Interviewer: The target is a nucleotidyltransferase family protein from unclassified Oleiphilus, and this is the sequence used, possibly one domain of it: MPVRPTFKGQPFGLSPDYVQVIAGIVYAVPSVEKAVIFGSRVKGNFHKGSDVDIALYGDLDYSTVSHIQYQLNEETKIPLFFDVVAYSLLENDALKEHIDRVGQLVPGQNS
The starting binder is an antibody Fv with a heavy chain (HC) and a light chain (LC), each numbered sequentially: VH: EVQLLESGGDLIQPGGSLRLSCAASGVDIGLHSMSWVRQAPGKGLEWVSIILKDGQLHYADSVKGRFTISRDNSKNTLYLQMHSLRAEDTAVYYCARDLGRRGMDVWGKGTTVTVSS VL: DIVMTQSPSFLSASVGDRVTITCRASQGVSRYLAWYQQKPGKAPKLLIQAASILESGVPSRFSGSGSGTEFTLTISSLQPEDFATYYCQQSRIYPLTFGQGTKVEIK

In silico complex, binder last:
């Protein structure tokens, strides 16, 4: 079971309500097979206002990723910024290696 | 502390080529989006190009087909390869860490490109 | 392309004055607007993220507001070190674009 950094007992420093909203948006897209959080929120070097970095897995195109990012940033009440990437579209091996090493599952459907 | 240092600016004739480098310290540029921004003498800022953390590239229309942004993660260095240089490319070129919708939070000190016959 | 237009292009003010600079986008950019300060011979410095969030280490006399197409940068009490050129920049749509700049001169 992967270790998750917490902040005040909350996974990724996020309230359960925020995590549920995130999961609802990313898993509403059928081509999203799974989503992981990476970056500072899983490394433990984050603060309350840190960005939320999300990698999506599945057969995705850039327009779908852009739409999911838009929903997270503009169509929720979550007062945070989201950076969303598709793992299969990454052209950056350093980022792939980082996500592989530290990525932690966004719990949701079938989890 | 995150620091960026540009180099490779020079005086060059129109039609020439030049490669700018941006050496980074205190940050792994492979995990961030990075931009080039230029400023012609006495003029405002003009965004030139970005390499996103996912590897996507974007260019200003004025440089498409002539400039190529890239990075070498093993050297922690960002590059701007410039070809077919024109007088209007004369500027100080800055590299910057780009946080996207939050703006560019770390800038280098700039390197000067002068395109003149 | 989204054209960013700043107003005024130049202003002259005294130490202690309240200064307001406006930035208008030709299309909506939501909250995706940054403000930068640039002093002669120096690189730009980020002041305001996302229209209204003050960058760490920036004095509280700076504030930003707006969303969509209309944005303001306010300096509540101008100090001698605020003599600089200020730029807005949208980050919603590529190509990224800056305003033409506002030069603030101390009387």
């Amino acid at each position: 079971m992967p270790v998750r950094p917490t902040f005040k007992g909350q996974p990724f420093g996020l309230s359960p309500d925020y995590v549920q909203v995130i999961a609802g948006i990313v898993y509403a897209v059928p081509s999203v097979e799974k989503a992981v959080i990476f970056g500072s929120r899983v490394k433990g070097n984050f603060h309350k206002g840190s960005d939320v970095d999300i990698a999506l897995y599945g057969d995705l195109d850039y327009s779908t990723v852009s739409h999911i990012q838009y929903q997270l940033n503009e169509e929720t009440k979550i007062p945070l910024f989201f950076d969303v990437v598709a793992y299969s579209l990454l052209e950056n091996d350093a980022l792939k290696e980082h996500i592989d090493r530290v990525g932690q599952l966004v719990p949701g459907q079938n989890s | 502390e995150v620091q960026l240092l540009e180099s490779g600016g020079d005086l060059i004739q129109p039609g020439g080529s030049l490669r700018l480098s941006c050496a980074a310290s205190g940050v792994d540029i492979g995990l961030h989006s990075m931009s080039w921004v230029r400023q012609a003498p006495g003029k405002g800022l003009e965004w030139v190009s970005i390499i996103l953390k996912d590897g996507q590239l974007h260019y200003a229309d004025s440089v498409k087909g002539r400039f190529t942004i890239s990075r070498d993660n093993s050297k922690n260095t960002l590059y701007l390869q410039m070809h077919s240089l024109r007088a209007e490319d004369t500027a100080v070129y800055y590299c910057a860490r780009d946080l996207g919708r939050r703006g560019m939070d770390v800038w280098g000190k700039g390197t000067t490109v002068t395109v003149s016959s | 392309d989204i054209v960013m237009t700043q107003s005024p292009s130049f202003l002259s003010a005294s130490v202690g004055d309240r200064v307001t600079i406006t930035c208008r986008a030709s299309q909506g950019v939501s909250r995706y607007l940054a403000w930068y300060q640039q002093k002669p011979g120096k690189a730009p410095k980020l002041l305001i993220q996302a229209a209204s969030i003050l960058e760490s280490g920036v004095p509280s006399r700076f504030s930003g507001s707006g969303s969509g197409t209309e944005f303001t940068l306010t300096i509540s009490s101008l100090q001698p070190e605020d003599f600089a050129t200020y730029y807005c920049q949208q980050s919603r749509i590529y190509p990224l674009t800056f305003g033409q700049g506002t030069k603030v001169e101390i009387k």
Structures and outcomes here are computed by a structure prediction model; no assay has measured binding. The first design makes one substitution in HC CDR-H3, R to Q at position 101. How does it fare?

Designer: It comes out ahead in the prediction and becomes the incumbent. R101 lies against target N73 and F81, and its side chain hydrogen-bonds to the backbone of F82. Q101 gives that up for a hydrogen bond to N73. My inference is that a neutral side chain suits this spot better than a charged one, since N73 and F81 offer no opposite charge.

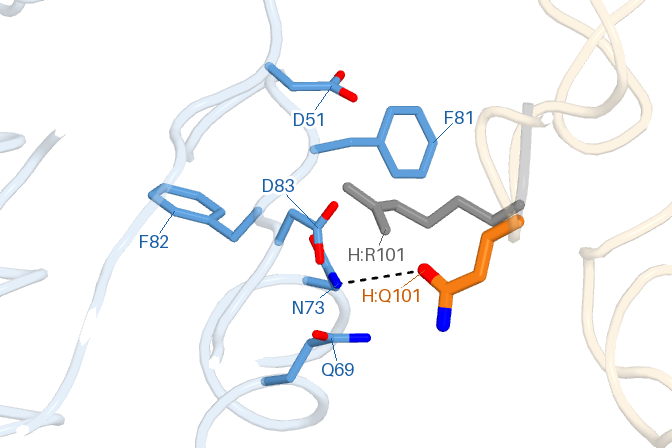
HC R to Q at position 101, with target residues D51, Q69, N73, F81, F82 and D83; the old side chain is gray, the new one orange and the target blue. The close-ups each come from a single predicted structure, whose polar contacts are dashed; the text follows the consensus of the predictions, so the two can differ.

Interviewer: The next design pairs two HC substitutions: Q to R at position 56, in CDR-H2, and Q to N at position 101. What happens?

Designer: It falls far behind in the prediction, so the incumbent stays. Before the change, Q56 rests on target Y62 and Q101 hydrogen-bonds to N73. Afterwards the model finds no placement it trusts, so there are no new contacts to interpret. N is shorter than Q and R brings a charge, but this design can't say which substitution does the damage.

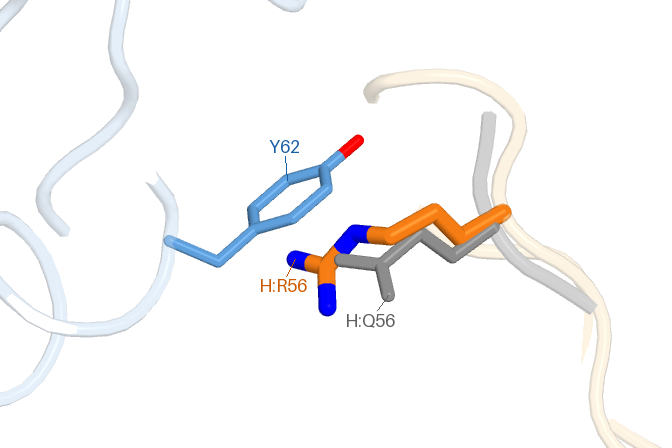
HC Q to R at position 56, laid onto the earlier design's pose, with target residue Y62.

Interviewer: Now G to A at HC position 30, in CDR-H1, together with Q to M at HC position 101.

Designer: This one outperforms the incumbent in silico and replaces it. A30 keeps the hydrogen bond that G30's backbone makes to target N92. M101 swaps the polar link to N73 for packing against N73 and F81. A greasy side chain beside an aromatic ring is a sensible match, though the gain belongs to the pair. It comes despite the loss of a hydrogen bond from LC Y32 to target E74.

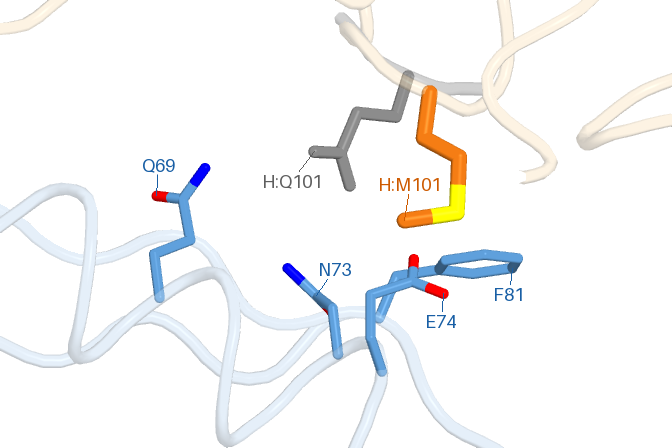
HC Q to M at position 101, with target residues Q69, N73, E74 and F81.

Interviewer: From there, A to N at HC position 30 and R to N at LC position 31, in CDR-L1. Does that help?

Designer: No, it comes out behind, and the incumbent is kept. N30 holds the backbone hydrogen bond to target N92 and even adds packing on A94. On the light chain, R31 has a salt bridge to E74 and a side-chain hydrogen bond to the backbone of N73; N31 is left with only a slight brush against E74. Losing a positive charge opposite an acidic residue is the likelier cause, but the two changes were not separated.

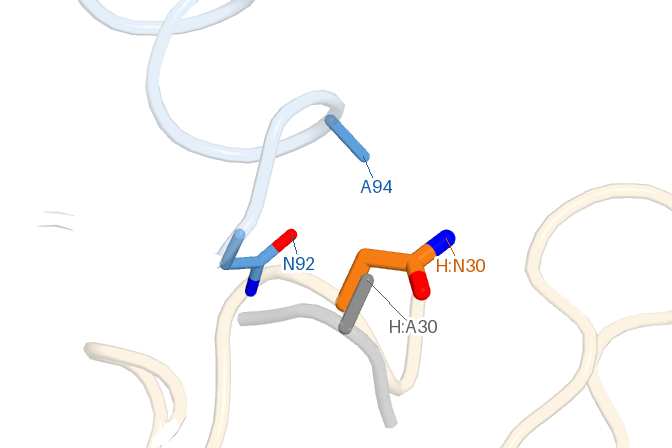
HC A to N at position 30, with target residues N92 and A94.

Interviewer: What about G to I at HC position 100, in CDR-H3, with S to L at LC position 30, in CDR-L1?

Designer: That design is ahead in the prediction and is carried forward. Position 100 has no steady contact with the target before or after. At LC position 30, S only grazes target E74, while L settles against Y70, and nearby LC Y32 regains its hydrogen bond to E74. Hydrophobic contact with Y70 may contribute, but I can't rule out an effect of I100 within the binder itself.

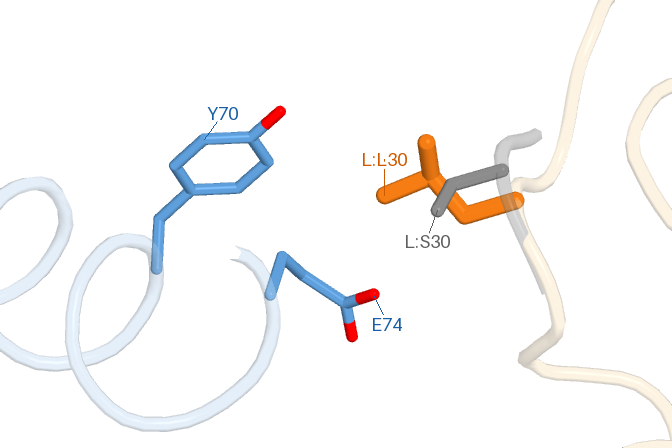
LC S to L at position 30, with target residues Y70 and E74.

Interviewer: Next, Q to R at HC position 56 is tried alone. The incumbent has Q there.

Designer: It underperforms in silico by a wide margin, and the incumbent stands. Q56 packs on target Y62; with R56 the model no longer commits to a pose. So in this background the substitution is harmful by itself. The contacts don't show why, although an added charge where Q was neutral is one candidate.

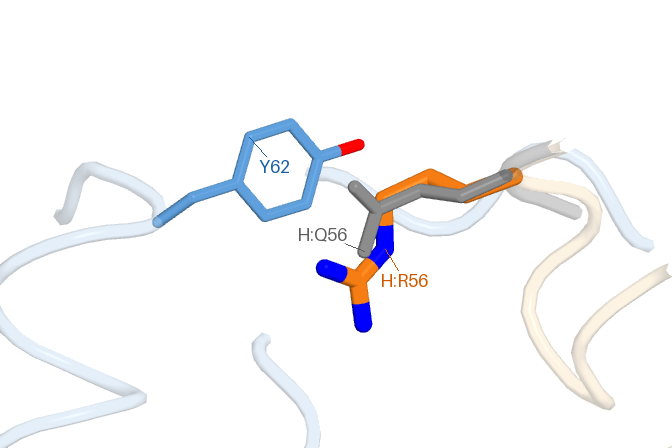
HC Q to R at position 56, laid onto the earlier design's pose, with target residue Y62.

Interviewer: And the opposite charge at the same place, Q to E at HC position 56?

Designer: Far behind as well, so nothing changes. The packing on target Y62 is again replaced by an interface the model can't place with confidence. Since either charge fails here, the simplest inference is that this background prefers a neutral side chain beside Y62.

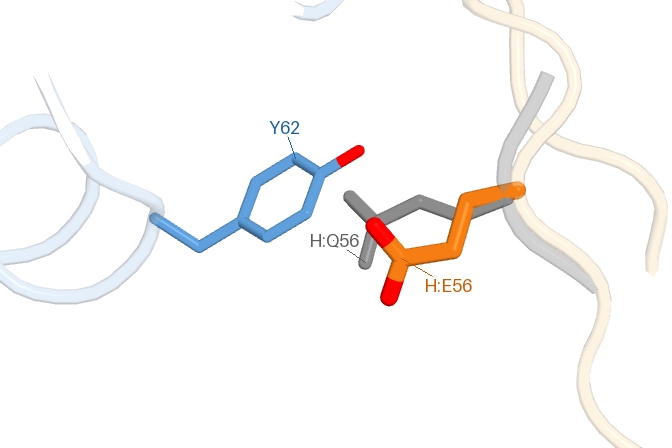
HC Q to E at position 56, laid onto the earlier design's pose, with target residue Y62.

Interviewer: Moving to CDR-H3, R to Q at HC position 102.

Designer: The prediction puts it far behind, and the incumbent remains. R102 forms a salt bridge with target D51 and packs on F81. Q is polar but uncharged, so it can't replace that salt bridge, which probably matters a great deal; the predicted pose loses its confidence.

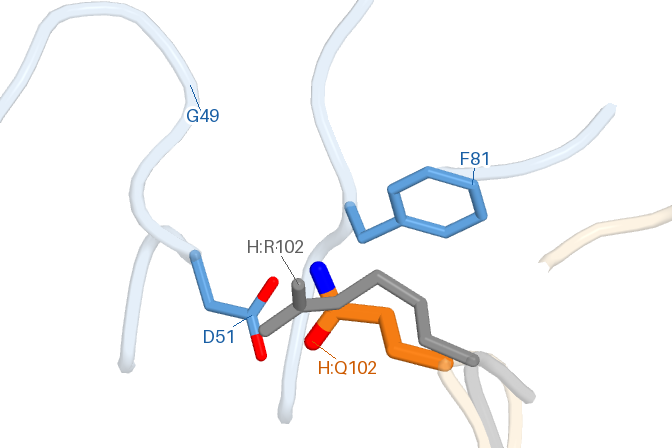
HC R to Q at position 102, laid onto the earlier design's pose, with target residues G49, D51 and F81.

Interviewer: Would an aromatic do instead, with R to Y at HC position 102?

Designer: It also trails the incumbent by a large margin, and is dropped. Y could in principle offer a ring to target F81, but it has no positive charge for D51. Again no dependable pose emerges, which fits the idea that the charge is what this position needs.

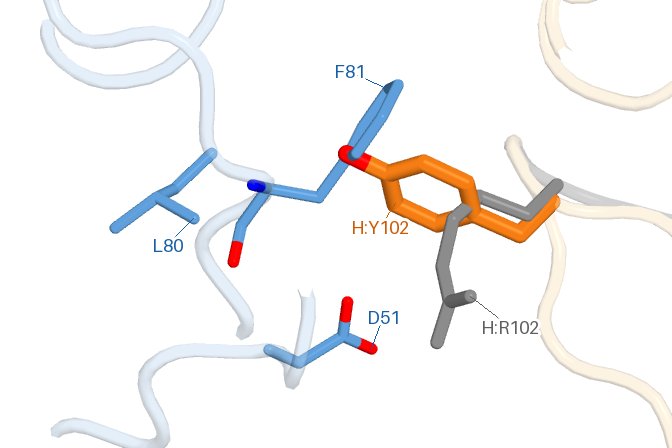
HC R to Y at position 102, laid onto the earlier design's pose, with target residues D51, L80 and F81.

Interviewer: The same R to Y at HC position 102 returns, now with R to G at LC position 31.

Designer: This design is far behind too, and the incumbent is unchanged. The light-chain substitution would remove R31's salt bridge to target E74, its side-chain hydrogen bond to the backbone of N73 and its packing on F81. But Y102 is already enough to sink the prediction, so G31's own share stays unknown.

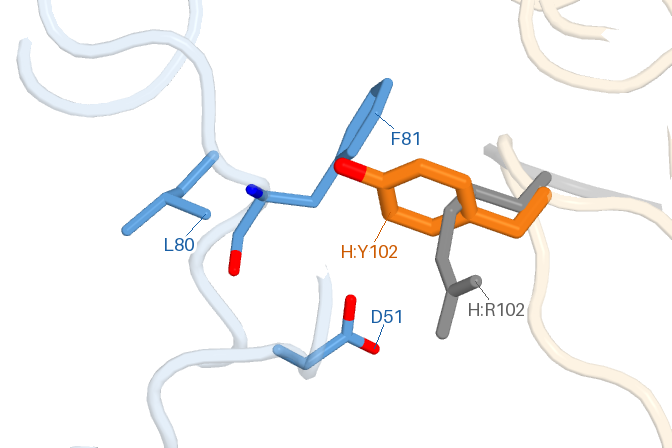
HC R to Y at position 102, laid onto the earlier design's pose, with target residues D51, L80 and F81.

Interviewer: Back in CDR-H1, S to H at HC position 33.

Designer: Ahead in the prediction, and it becomes the new incumbent. S33 has no steady contact with the target, whereas H33 both hydrogen-bonds to and packs on D83. As the only substitution, it earns the credit: a larger polar side chain, able to carry positive charge, plausibly suits an acidic residue.

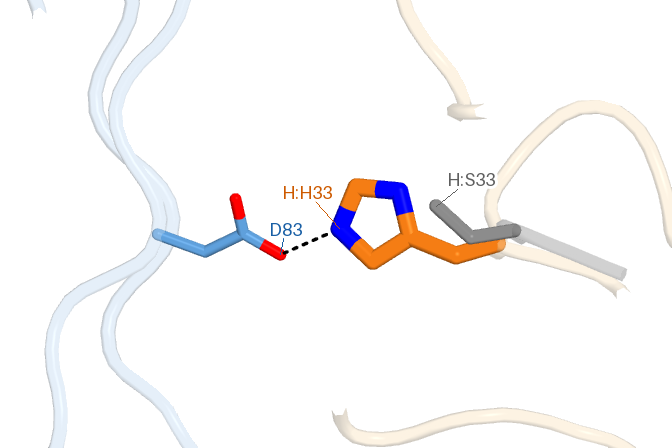
HC S to H at position 33, with target residue D83.

Interviewer: With H33 in place, Q to R at HC position 56 is tried again, alongside M to Q at HC position 101.

Designer: It is about level with the incumbent, which is retained. R56 now packs on target Y62, much as Q56 did. Q101 hydrogen-bonds to N73 and still touches F81, in place of M101's packing on both. H33 may be what makes R56 tolerable, but the contacts don't prove it.

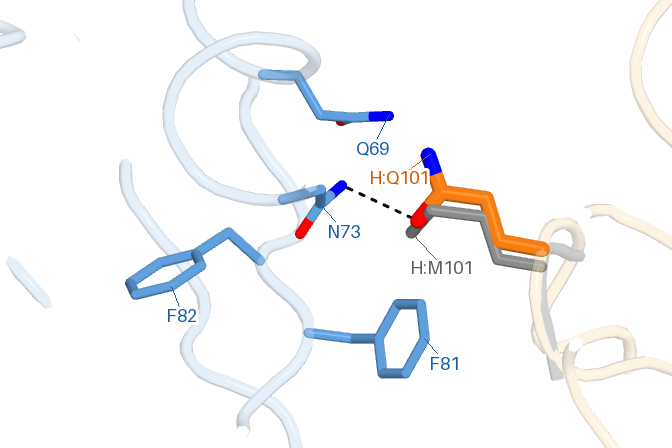
HC M to Q at position 101, with target residues Q69, N73, F81 and F82.

Interviewer: Then L to Q at HC position 31, in CDR-H1, with M to G at HC position 101.

Designer: Far behind in silico; the incumbent holds. Q31 still packs on target H98, as L31 did. G101, having no side chain, loses M101's contacts with N73 and F81. That loss is the more visible one, though the pair alone can't assign blame.

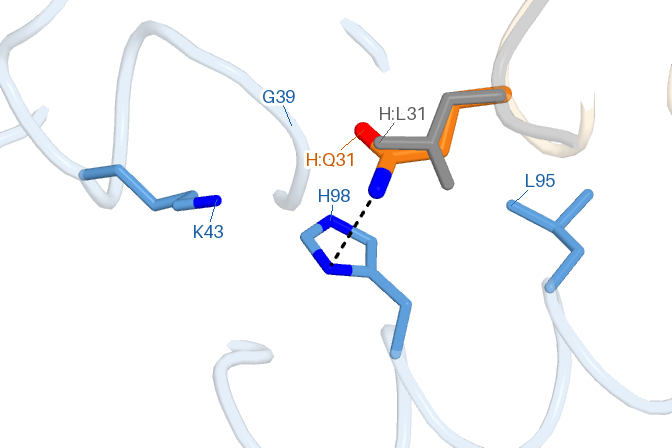
HC L to Q at position 31, with target residues G39, K43, L95 and H98.

Interviewer: So what does L to Q at HC position 31 do alone?

Designer: It comes out behind, though not by the large margin of the pair, and the incumbent stays. That suggests G101 added harm of its own. Q31 keeps its packing on target H98 and gains a hydrogen bond to K43, so the contacts don't explain the drop; perhaps this spot simply favours a hydrophobic side chain.

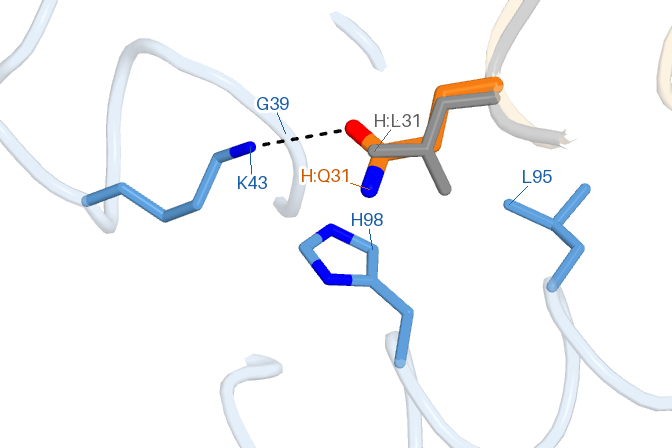
HC L to Q at position 31, with target residues G39, K43, L95 and H98.

Interviewer: And Q to R at HC position 56 with L to F at LC position 96, in CDR-L3?

Designer: Roughly even with the incumbent, so no replacement. R56 packs on target Y62 once more, and position 96 has no steady target contact with either residue. LC Y32 loses its hydrogen bond to and packing on E74, yet the ranking hardly moves, so those contacts may not be decisive.

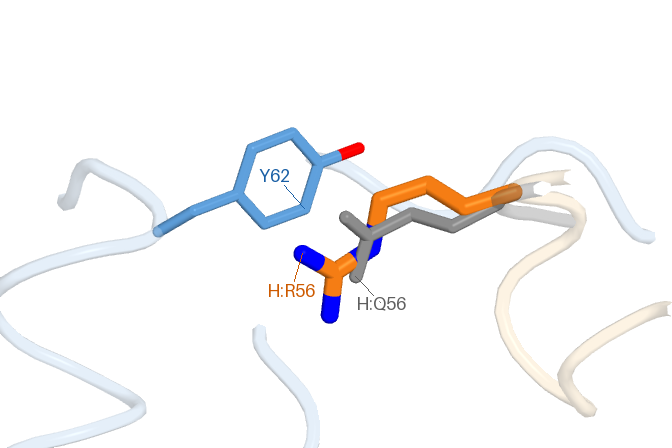
HC Q to R at position 56, with target residue Y62.

Interviewer: Which design stands at the end?

Designer: The one that introduced H33. It carries A30, H33, I100 and M101 on HC and L30 on LC, and it is predicted to be far better than the start, with a confident interface. Its sequences are: VH: EVQLLESGGDLIQPGGSLRLSCAASGVDIALHHMSWVRQAPGKGLEWVSIILKDGQLHYADSVKGRFTISRDNSKNTLYLQMHSLRAEDTAVYYCARDLIMRGMDVWGKGTTVTVSS VL: DIVMTQSPSFLSASVGDRVTITCRASQGVLRYLAWYQQKPGKAPKLLIQAASILESGVPSRFSGSGSGTEFTLTISSLQPEDFATYYCQQSRIYPLTFGQGTKVEIK

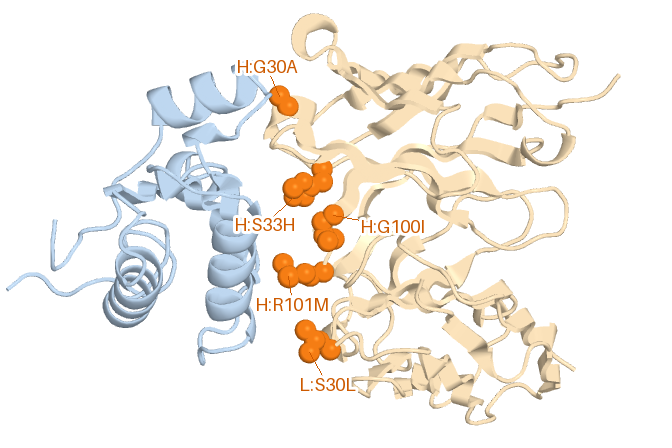
The whole final complex, target pale blue and binder pale orange, with the side chains that differ from the start as orange spheres.

Interviewer: What does this target want from a binder?

Designer: The predictions favor positive charge facing its acidic residues. HC R102, opposite D51, is the clearest case: both Q and Y fail there. HC K53, bridging D53 and D83, was never varied, but it looks worth keeping. LC R31, opposite E74, probably is too, though it was only changed in company. H at HC position 33 adds a useful partner for D83.

Around F81 and N73, HC position 101 favors an uncharged side chain with some reach: M or Q, rather than R, and probably not G. N remains untested on its own. L suits HC position 31 near H98, and L at LC position 30 may help against Y70. Q is the safe choice at HC position 56 beside Y62; E fails, and R is tolerated only in designs that already have H33. Above all, avoid removing the charge at HC position 102.